# Mutating a minibinder against a ribonuclease P protein

The target was the ribonuclease P protein component from a Chloroflexota bacterium, part of the enzyme that trims the 5′ ends of precursor tRNAs.

Target sequence: MPPAASAPARPDTPAESLRRRADFDALARQGRARRHRLFTVRVRRNGQGRVRYGFAVSRRVGGAVVRNRVRRRLRALVRALPPCDGFDVLVAAHPAITEASFDDVQQALSATVAGALERLDGQA

Starting binder sequence: QRVSSPAAVDAFAEDLWWLGLEYLGSPREDFARAARRRWARSPISEEGFERAFRYALEDVRDFLREQ

In silico complex, binder last:
């Protein structure tokens, strides 16, 4: 009998989405950028106890179906990243991302986010 | 003056998109004004600017709706 299956609670701590325009503005003005062929990541300390993610997929990446798929994939991938509580993270996809495998994007994203966080203060 | 290459327009569109993130909570005309100031320092043609700005504006709008 799996009692965990009857618990609707969230067993993991989900990443909070960036939603407020002031937060995006602060991220854009004060954030530290790290460019990769597949995307650019910008990160900023948020002064809170959790991580928040935003995703931007340019129309230059493809049509609406393609962009929605990329966005959903990025959302899934950030849930698997190591905790980076205290940071706002914006991922802006580049067109090349459509040619990359799921595993390639996952590895690149993990490394790029980690690198961006290290540059901020050597703290995660 | 000169017709900007597609690659130059694409690069400028990306620059304007990043600029647009600074104006997500602002009226559209504030972003447009900032974009024109950025364009004044750029060799991009007027046609190139209009295309790049339209792309960036659409991408900012999509970004807000998708969050």

Every structure and every effect on binding described here came from computation, and none was measured in an experiment.

The starting design, a 67-residue minibinder, faced the target with its first and third helices. From helix 1, W17 rested on target A56 and W18 on target T40, R42 and A92, all in strands. Binder E22 lay against target A28 and R29 in a helix, and L24, in the following binder loop, touched target R21 and F24.

From helix 3, F63 nestled among target F24, F55, A56 and L90. Binder E58 and D62 formed salt bridges with target R59, and binder E66 formed one with target R71. Binder D59 hydrogen-bonded to target S58 and the backbone of target R59, while the binder's last residue, Q67, bonded to the backbone of target F55. This was the first working design.

## Trial 1: W to N at position 17

Mutating W to N at position 17 was predicted to impair binding severely. The tryptophan had covered target A56, whereas the asparagine variant could not be placed on the target with confidence. A small polar amide was probably a poor substitute for a ring over this nonpolar spot, though no reliable structure could confirm it. W17 stayed.

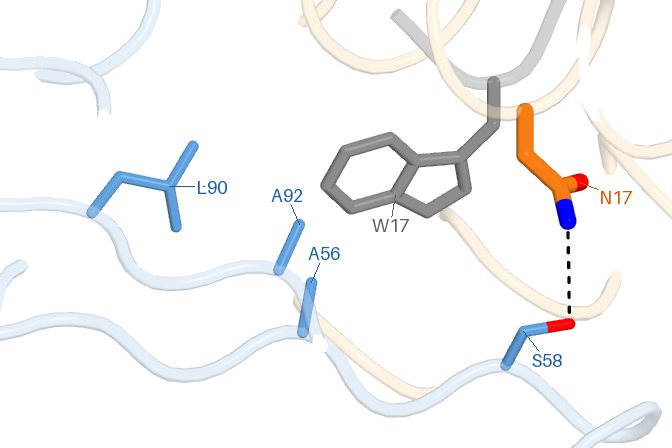
W to N at position 17, with the old side chain in gray, the new one in orange and target A56, S58, L90 and A92 in blue. Dashes in these pictures mark polar contacts in a single prediction; only those that persist from model to model count as bonds in the text.

## Trial 2: W to F at position 18, E to R at position 22

Together, W to F at position 18 and E to R at position 22 were predicted to improve binding. On helix 1, the smaller ring kept target T40 and R42 but lost A92, and binder L21 gained contact with target F24. Binder R22 lay against target A28 and R29 as the glutamate had, now bringing two positive charges close. Better seating of the helix may have outweighed that repulsion, but neither mutation could be credited alone. Both entered the working design.

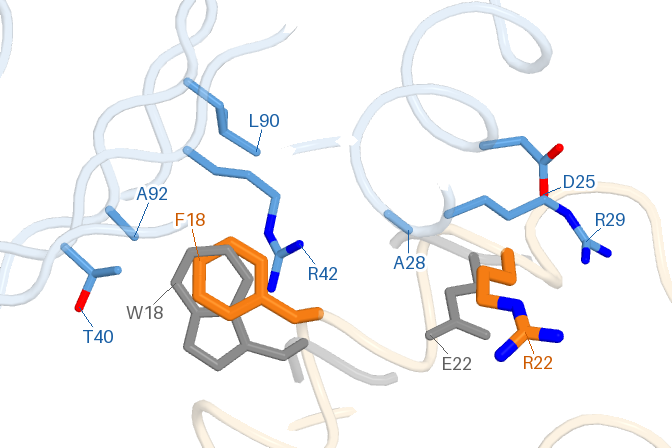
W to F at position 18 and E to R at position 22, with target A28, R29, T40, R42 and A92 among the residues shown.

## Trial 3: P to D at position 6, E to I at position 14

The pairing of P to D at position 6 with E to I at position 14 was predicted to diminish binding. Position 6, early in helix 1, had no stable contact with the target in either form. Binder E14 had made a salt bridge to target R35 and hydrogen bonds to target T40 and H94, while isoleucine, lacking a polar group, simply leaned on H94. Target R60 also exchanged its salt bridge with binder D10 for one with binder E58. The cost could not be assigned to either mutation, and neither was kept.

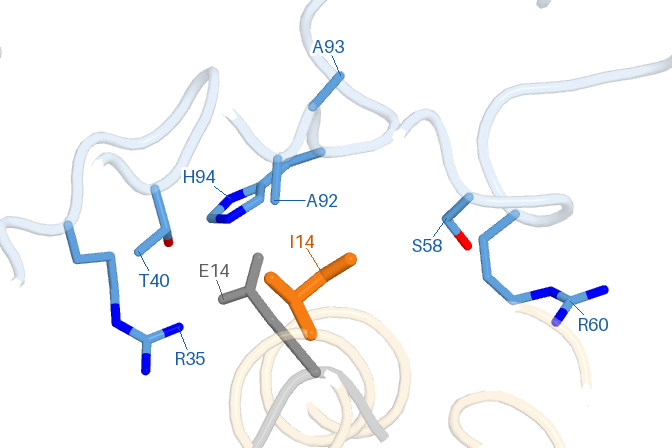
E to I at position 14, near target R35, T40, R60 and H94.

## Trial 4: R to L at position 28

Changing R to L at position 28 was predicted to impair binding. Neither side chain at this helix 2 position held a contact with the target, and the one loss elsewhere, the packing of binder E66 against target R71, did not clearly explain the result. The arginine was retained.

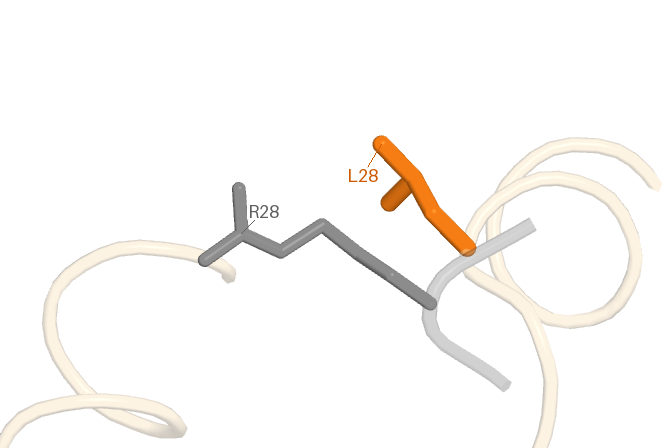
R to L at position 28, with no target residue near enough to appear.

## Trial 5: E to D at position 14

The mutation E to D at position 14 was predicted to diminish binding sharply. Aspartate kept the hydrogen bond to target H94 but lost the links to target R35 and T40. At the far end of the chain, binder Q67 let go of target F24 and the F55 backbone. Being one carbon shorter, aspartate may have held its charge where the target could not easily satisfy it. The working design kept E14.

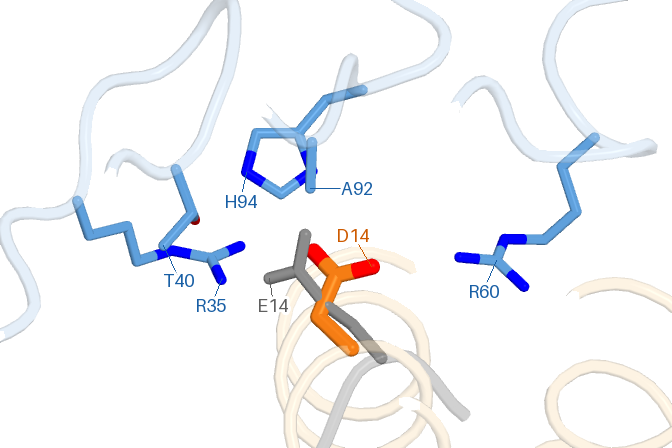
E to D at position 14, beside target R35, T40 and H94.

## Trial 6: A to R at position 11, R to L at position 28

Combining A to R at position 11 with R to L at position 28 was predicted to impair binding. The helix 1 alanine had made no lasting contact, but the arginine came close to target R35, a possible source of repulsion. Position 28 again stayed clear of the target. Since its leucine had already been unfavorable alone, the share due to binder R11 was uncertain. Both mutations were dropped.

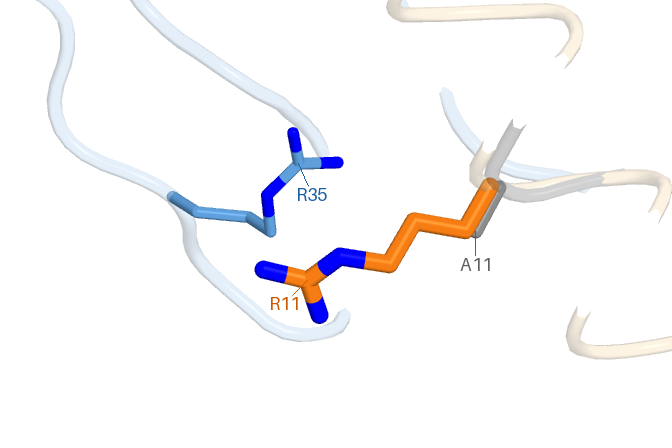
A to R at position 11, with target R35.

## Trial 7: W to F at position 17

Substituting W to F at position 17 was predicted to boost binding greatly. In the working design, the tryptophan had touched target A56 and L90, and phenylalanine kept only A56. Neighboring binder F18 picked up target L90 while leaving T40, and the backbone of binder L24 gained a hydrogen bond to target R21.

Read alongside the asparagine result, this suggested that the site suited a nonpolar ring, and that a compact one let the surrounding residues settle better. F17 joined F18 and R22 in the working design.

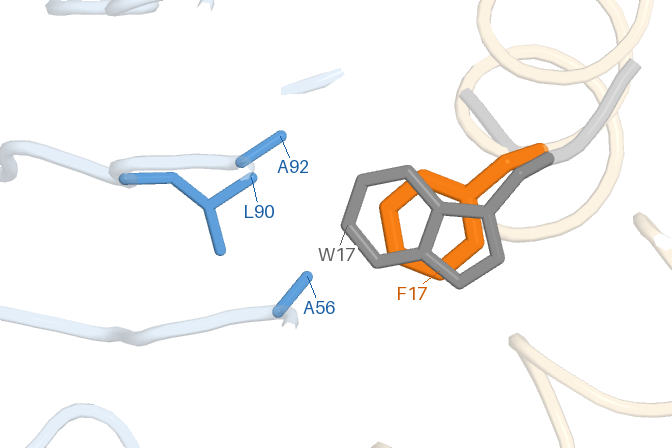
W to F at position 17, with target A56, L90 and A92.

## Trial 8: E to P at position 14, R to G at position 22

With E to P at position 14 and R to G at position 22, predicted binding stayed about the same. Proline gave up the hydrogen bonds to target T40 and H94 and only grazed the surface. Glycine replaced the packing against target A28 and R29 with a backbone hydrogen bond to R29, and removed the nearby positive charge. That relief, along with a new salt bridge from binder D15 to target R35, may have offset the losses. The working design was unchanged.

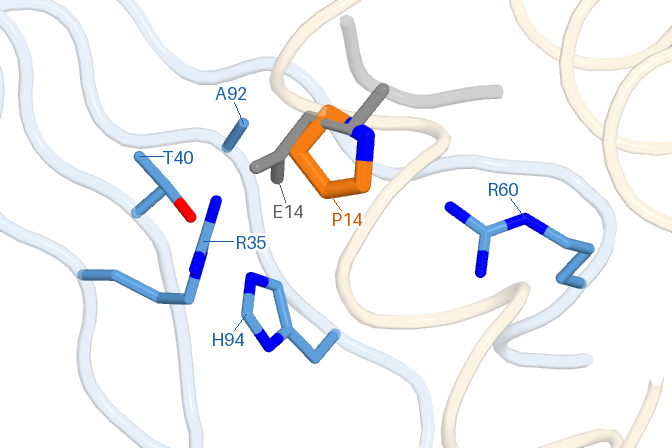
E to P at position 14, near target T40, R60 and H94.

## Trial 9: L to S at position 21, D to E at position 62

The mutations L to S at position 21 and D to E at position 62 were predicted to impair binding heavily. Serine still touched target F24, though with much less nonpolar surface to offer. On helix 3, the longer acid kept the salt bridge to target R59 and added others to target R67 and R71. Helix 1 contacts shifted, with binder F18 losing target A92 and binder L24 losing its hydrogen bond to target R21.

Extra salt bridges may have failed to repay weaker hydrophobic packing, although the two mutations were not separated. Neither was carried forward.

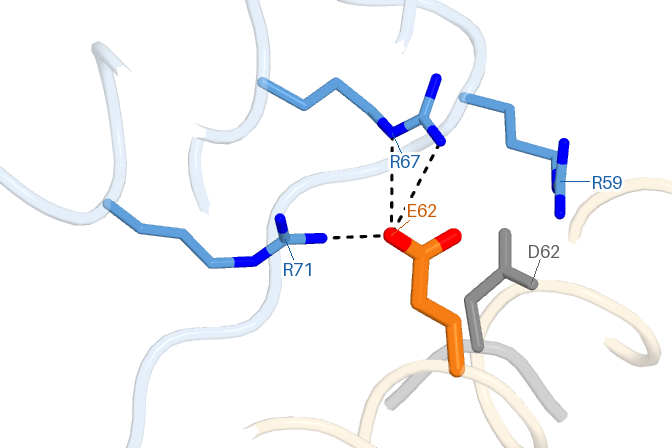
D to E at position 62, with target R59, R67 and R71.

## Trial 10: F to L at position 18, R to K at position 22

Introducing F to L at position 18 and R to K at position 22 was predicted to diminish binding greatly. The phenylalanine had lain across target R42, L90 and A92, whereas leucine met target H94 instead. Lysine kept target A28, lost R29 and approached the like charge of target R42. Binder E14 traded its hydrogen bonds to target T40 and H94 for one to target S58. Helix 1 appeared to have slid, perhaps for want of the ring at position 18, though the lysine may also have contributed. Both were discarded.

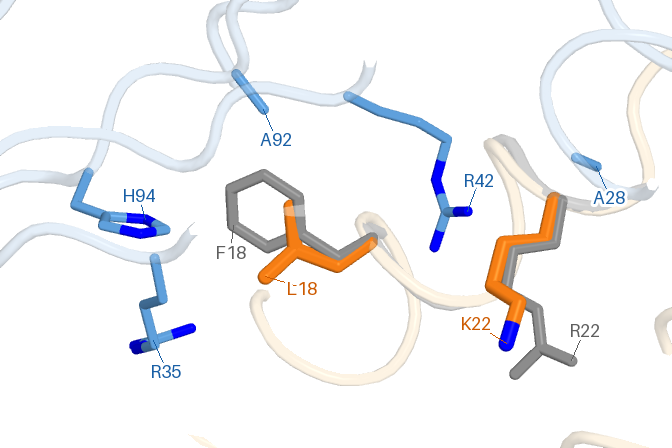
F to L at position 18 and R to K at position 22, with the old binder overlaid on the new pose near target A28, R42, A92 and H94.

## Trial 11: E to D at position 14, R to E at position 22

Made together, E to D at position 14 and R to E at position 22 were predicted to impair binding severely. The old residues had engaged target T40 and H94, and target A28 and R29, respectively. The variant gave no dependable bound structure, so its contacts could not be compared. The result was consistent with the earlier cost of D14 and left the glutamate's role open. The working design stood.

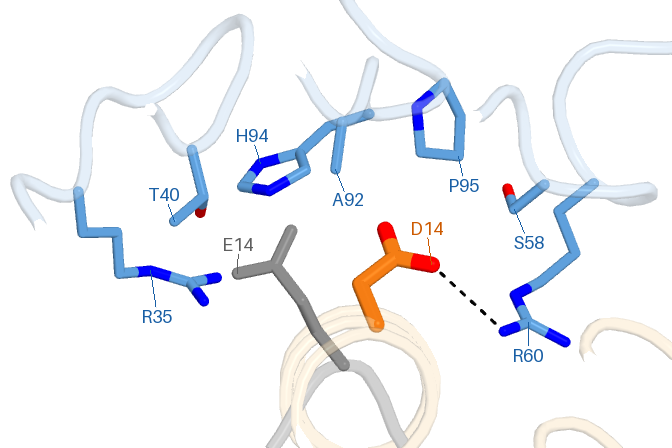
E to D at position 14, with target R35, T40, S58 and H94 among the residues drawn.

## Trial 12: E to D at position 14, Y to E at position 55

A variant carrying E to D at position 14 and Y to E at position 55 was predicted to diminish binding. Aspartate kept the hydrogen bond to target T40 and gained a salt bridge to target R35, but lost H94. On helix 3, E55 lay against target R60 as the tyrosine had and added a salt bridge. Target R60, however, lost its salt bridge to binder D59 and its hydrogen bond to the binder D10 backbone. The new charge pairs thus seemed to come at the expense of existing bonds. Neither mutation was adopted.

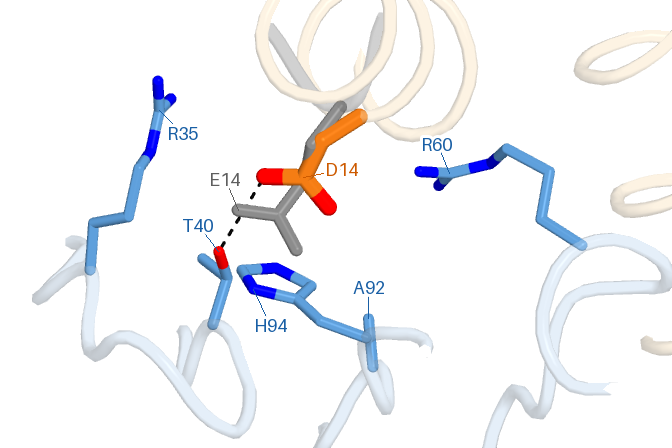
E to D at position 14, surrounded by target R35, T40, R60, A92 and H94.

## Trial 13: E to I at position 14

On its own, E to I at position 14 was predicted to leave binding essentially unchanged. Isoleucine replaced the hydrogen bonds to target T40 and H94 with packing against H94. Binder D15 paired with target R35, and binder F17 and F18 gained target L90 and T40, respectively.

The glutamate's hydrogen bonds therefore looked replaceable, suggesting that aspartate's problem was a poorly placed charge. The result also cast suspicion on binder D6 in trial 3, although the working design had changed since then. E14 remained.

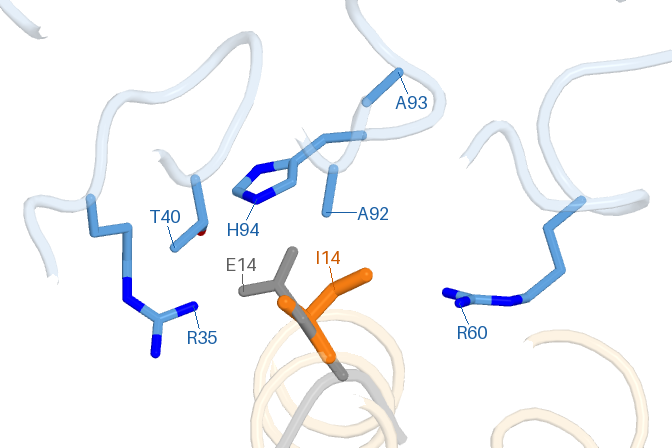
E to I at position 14, beside target R35, T40, A92 and H94.

## Trial 14: Y to E at position 55

The single mutation Y to E at position 55 had no appreciable effect on predicted binding. Glutamate preserved the packing against target R60 and added a salt bridge, while the binder D10 backbone lost its hydrogen bond to the same arginine. The gain and loss may have cancelled, which pointed to D14 as the likelier liability in trial 12. The tyrosine was kept.

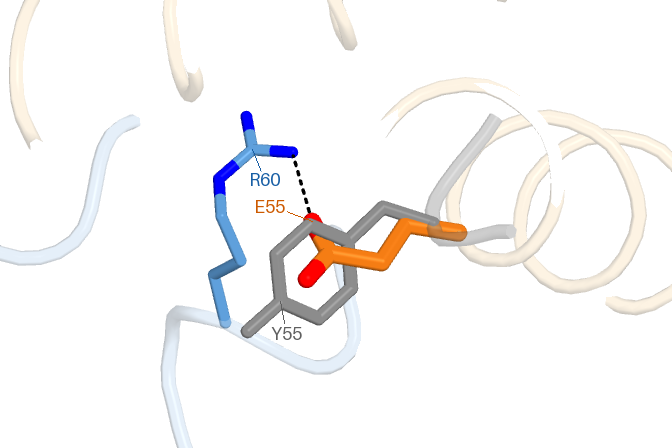
Y to E at position 55, with target R60.

## Trial 15: D to E at position 59

Mutating D to E at position 59 was predicted to diminish binding steeply. On helix 3, glutamate still touched target S58 and bonded to the backbone of target R59, but it lacked the aspartate's hydrogen bond to S58 and salt bridge to target R60. Binder F18 also lost target A92. The extra carbon probably carried the carboxylate past the point where it could serve all these polar partners. D59 stayed in the working design.

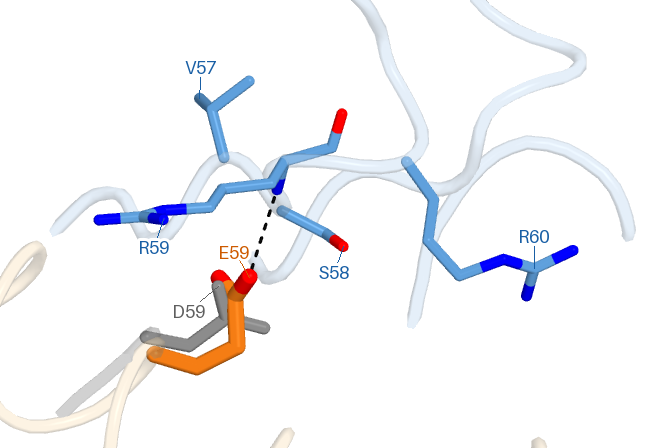
D to E at position 59, alongside target V57, S58, R59 and R60.

## Trial 16: Y to F at position 55, D to K at position 62

Jointly, Y to F at position 55 and D to K at position 62 were predicted to impair binding greatly. Phenylalanine lost the tyrosine's contact with target R60 and only brushed target R59. Lysine gave up the salt bridge to target R59 and lay against it and target R67, close to the latter's positive charge. Binder F18 again lost target A92. Charge reversal among arginines was a plausible cause, though the missing tyrosine hydroxyl could not be excluded. Neither mutation was retained.

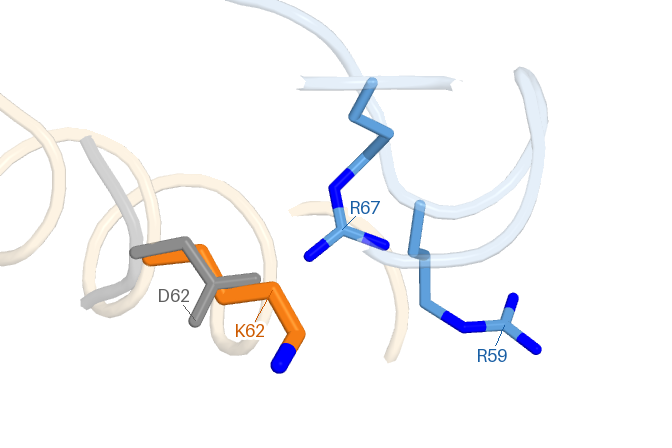
D to K at position 62, with target R59 and R67.

## The final design

The best design was the one from trial 7, carrying W to F at position 17, W to F at position 18 and E to R at position 22. Together these were predicted to improve binding greatly over the start, and the interface was modelled with confidence.

Final binder sequence: QRVSSPAAVDAFAEDLFFLGLRYLGSPREDFARAARRRWARSPISEEGFERAFRYALEDVRDFLREQ

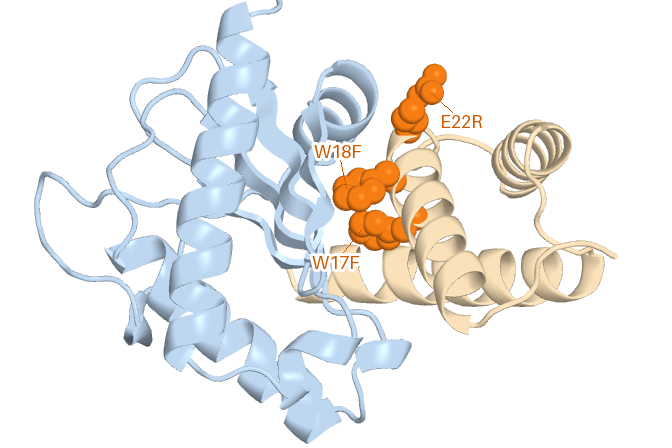
The whole final complex, with the target in pale blue, the binder in pale orange and the side chains that differ from the start as orange spheres.

## What this target wants from a binder

The predictions favored a hydrophobic center of compact aromatic rings: binder F17 on target A56, binder F18 on target R42, L90 and A92, and the unvaried binder F63 on target F24, F55, A56 and L90. Binder L21, L24 and L64 added packing around target F24. Only F17 was isolated as an improvement, since F18 arrived together with R22, which rested on target A28 and R29.

Around that center, the predictions favored well-placed acids facing the target's arginines. The clearest case was a short aspartate at binder position 59, engaging target S58, R59 and R60, while binder D10, D62 and E66 paired with target R60, R59 and R71, respectively. Binder position 14 accepted glutamate or isoleucine, and position 55 tyrosine or glutamate.

The predictions disfavored asparagine at binder position 17, aspartate at 14, glutamate at 59 and, for unclear reasons, leucine at 28. Evidence from paired mutations alone also argued against leucine at 18, serine at 21, and positive charges at 11 or 62. Additional salt bridges did not reliably boost predicted binding, and side-chain size and reach appeared to matter as much as charge.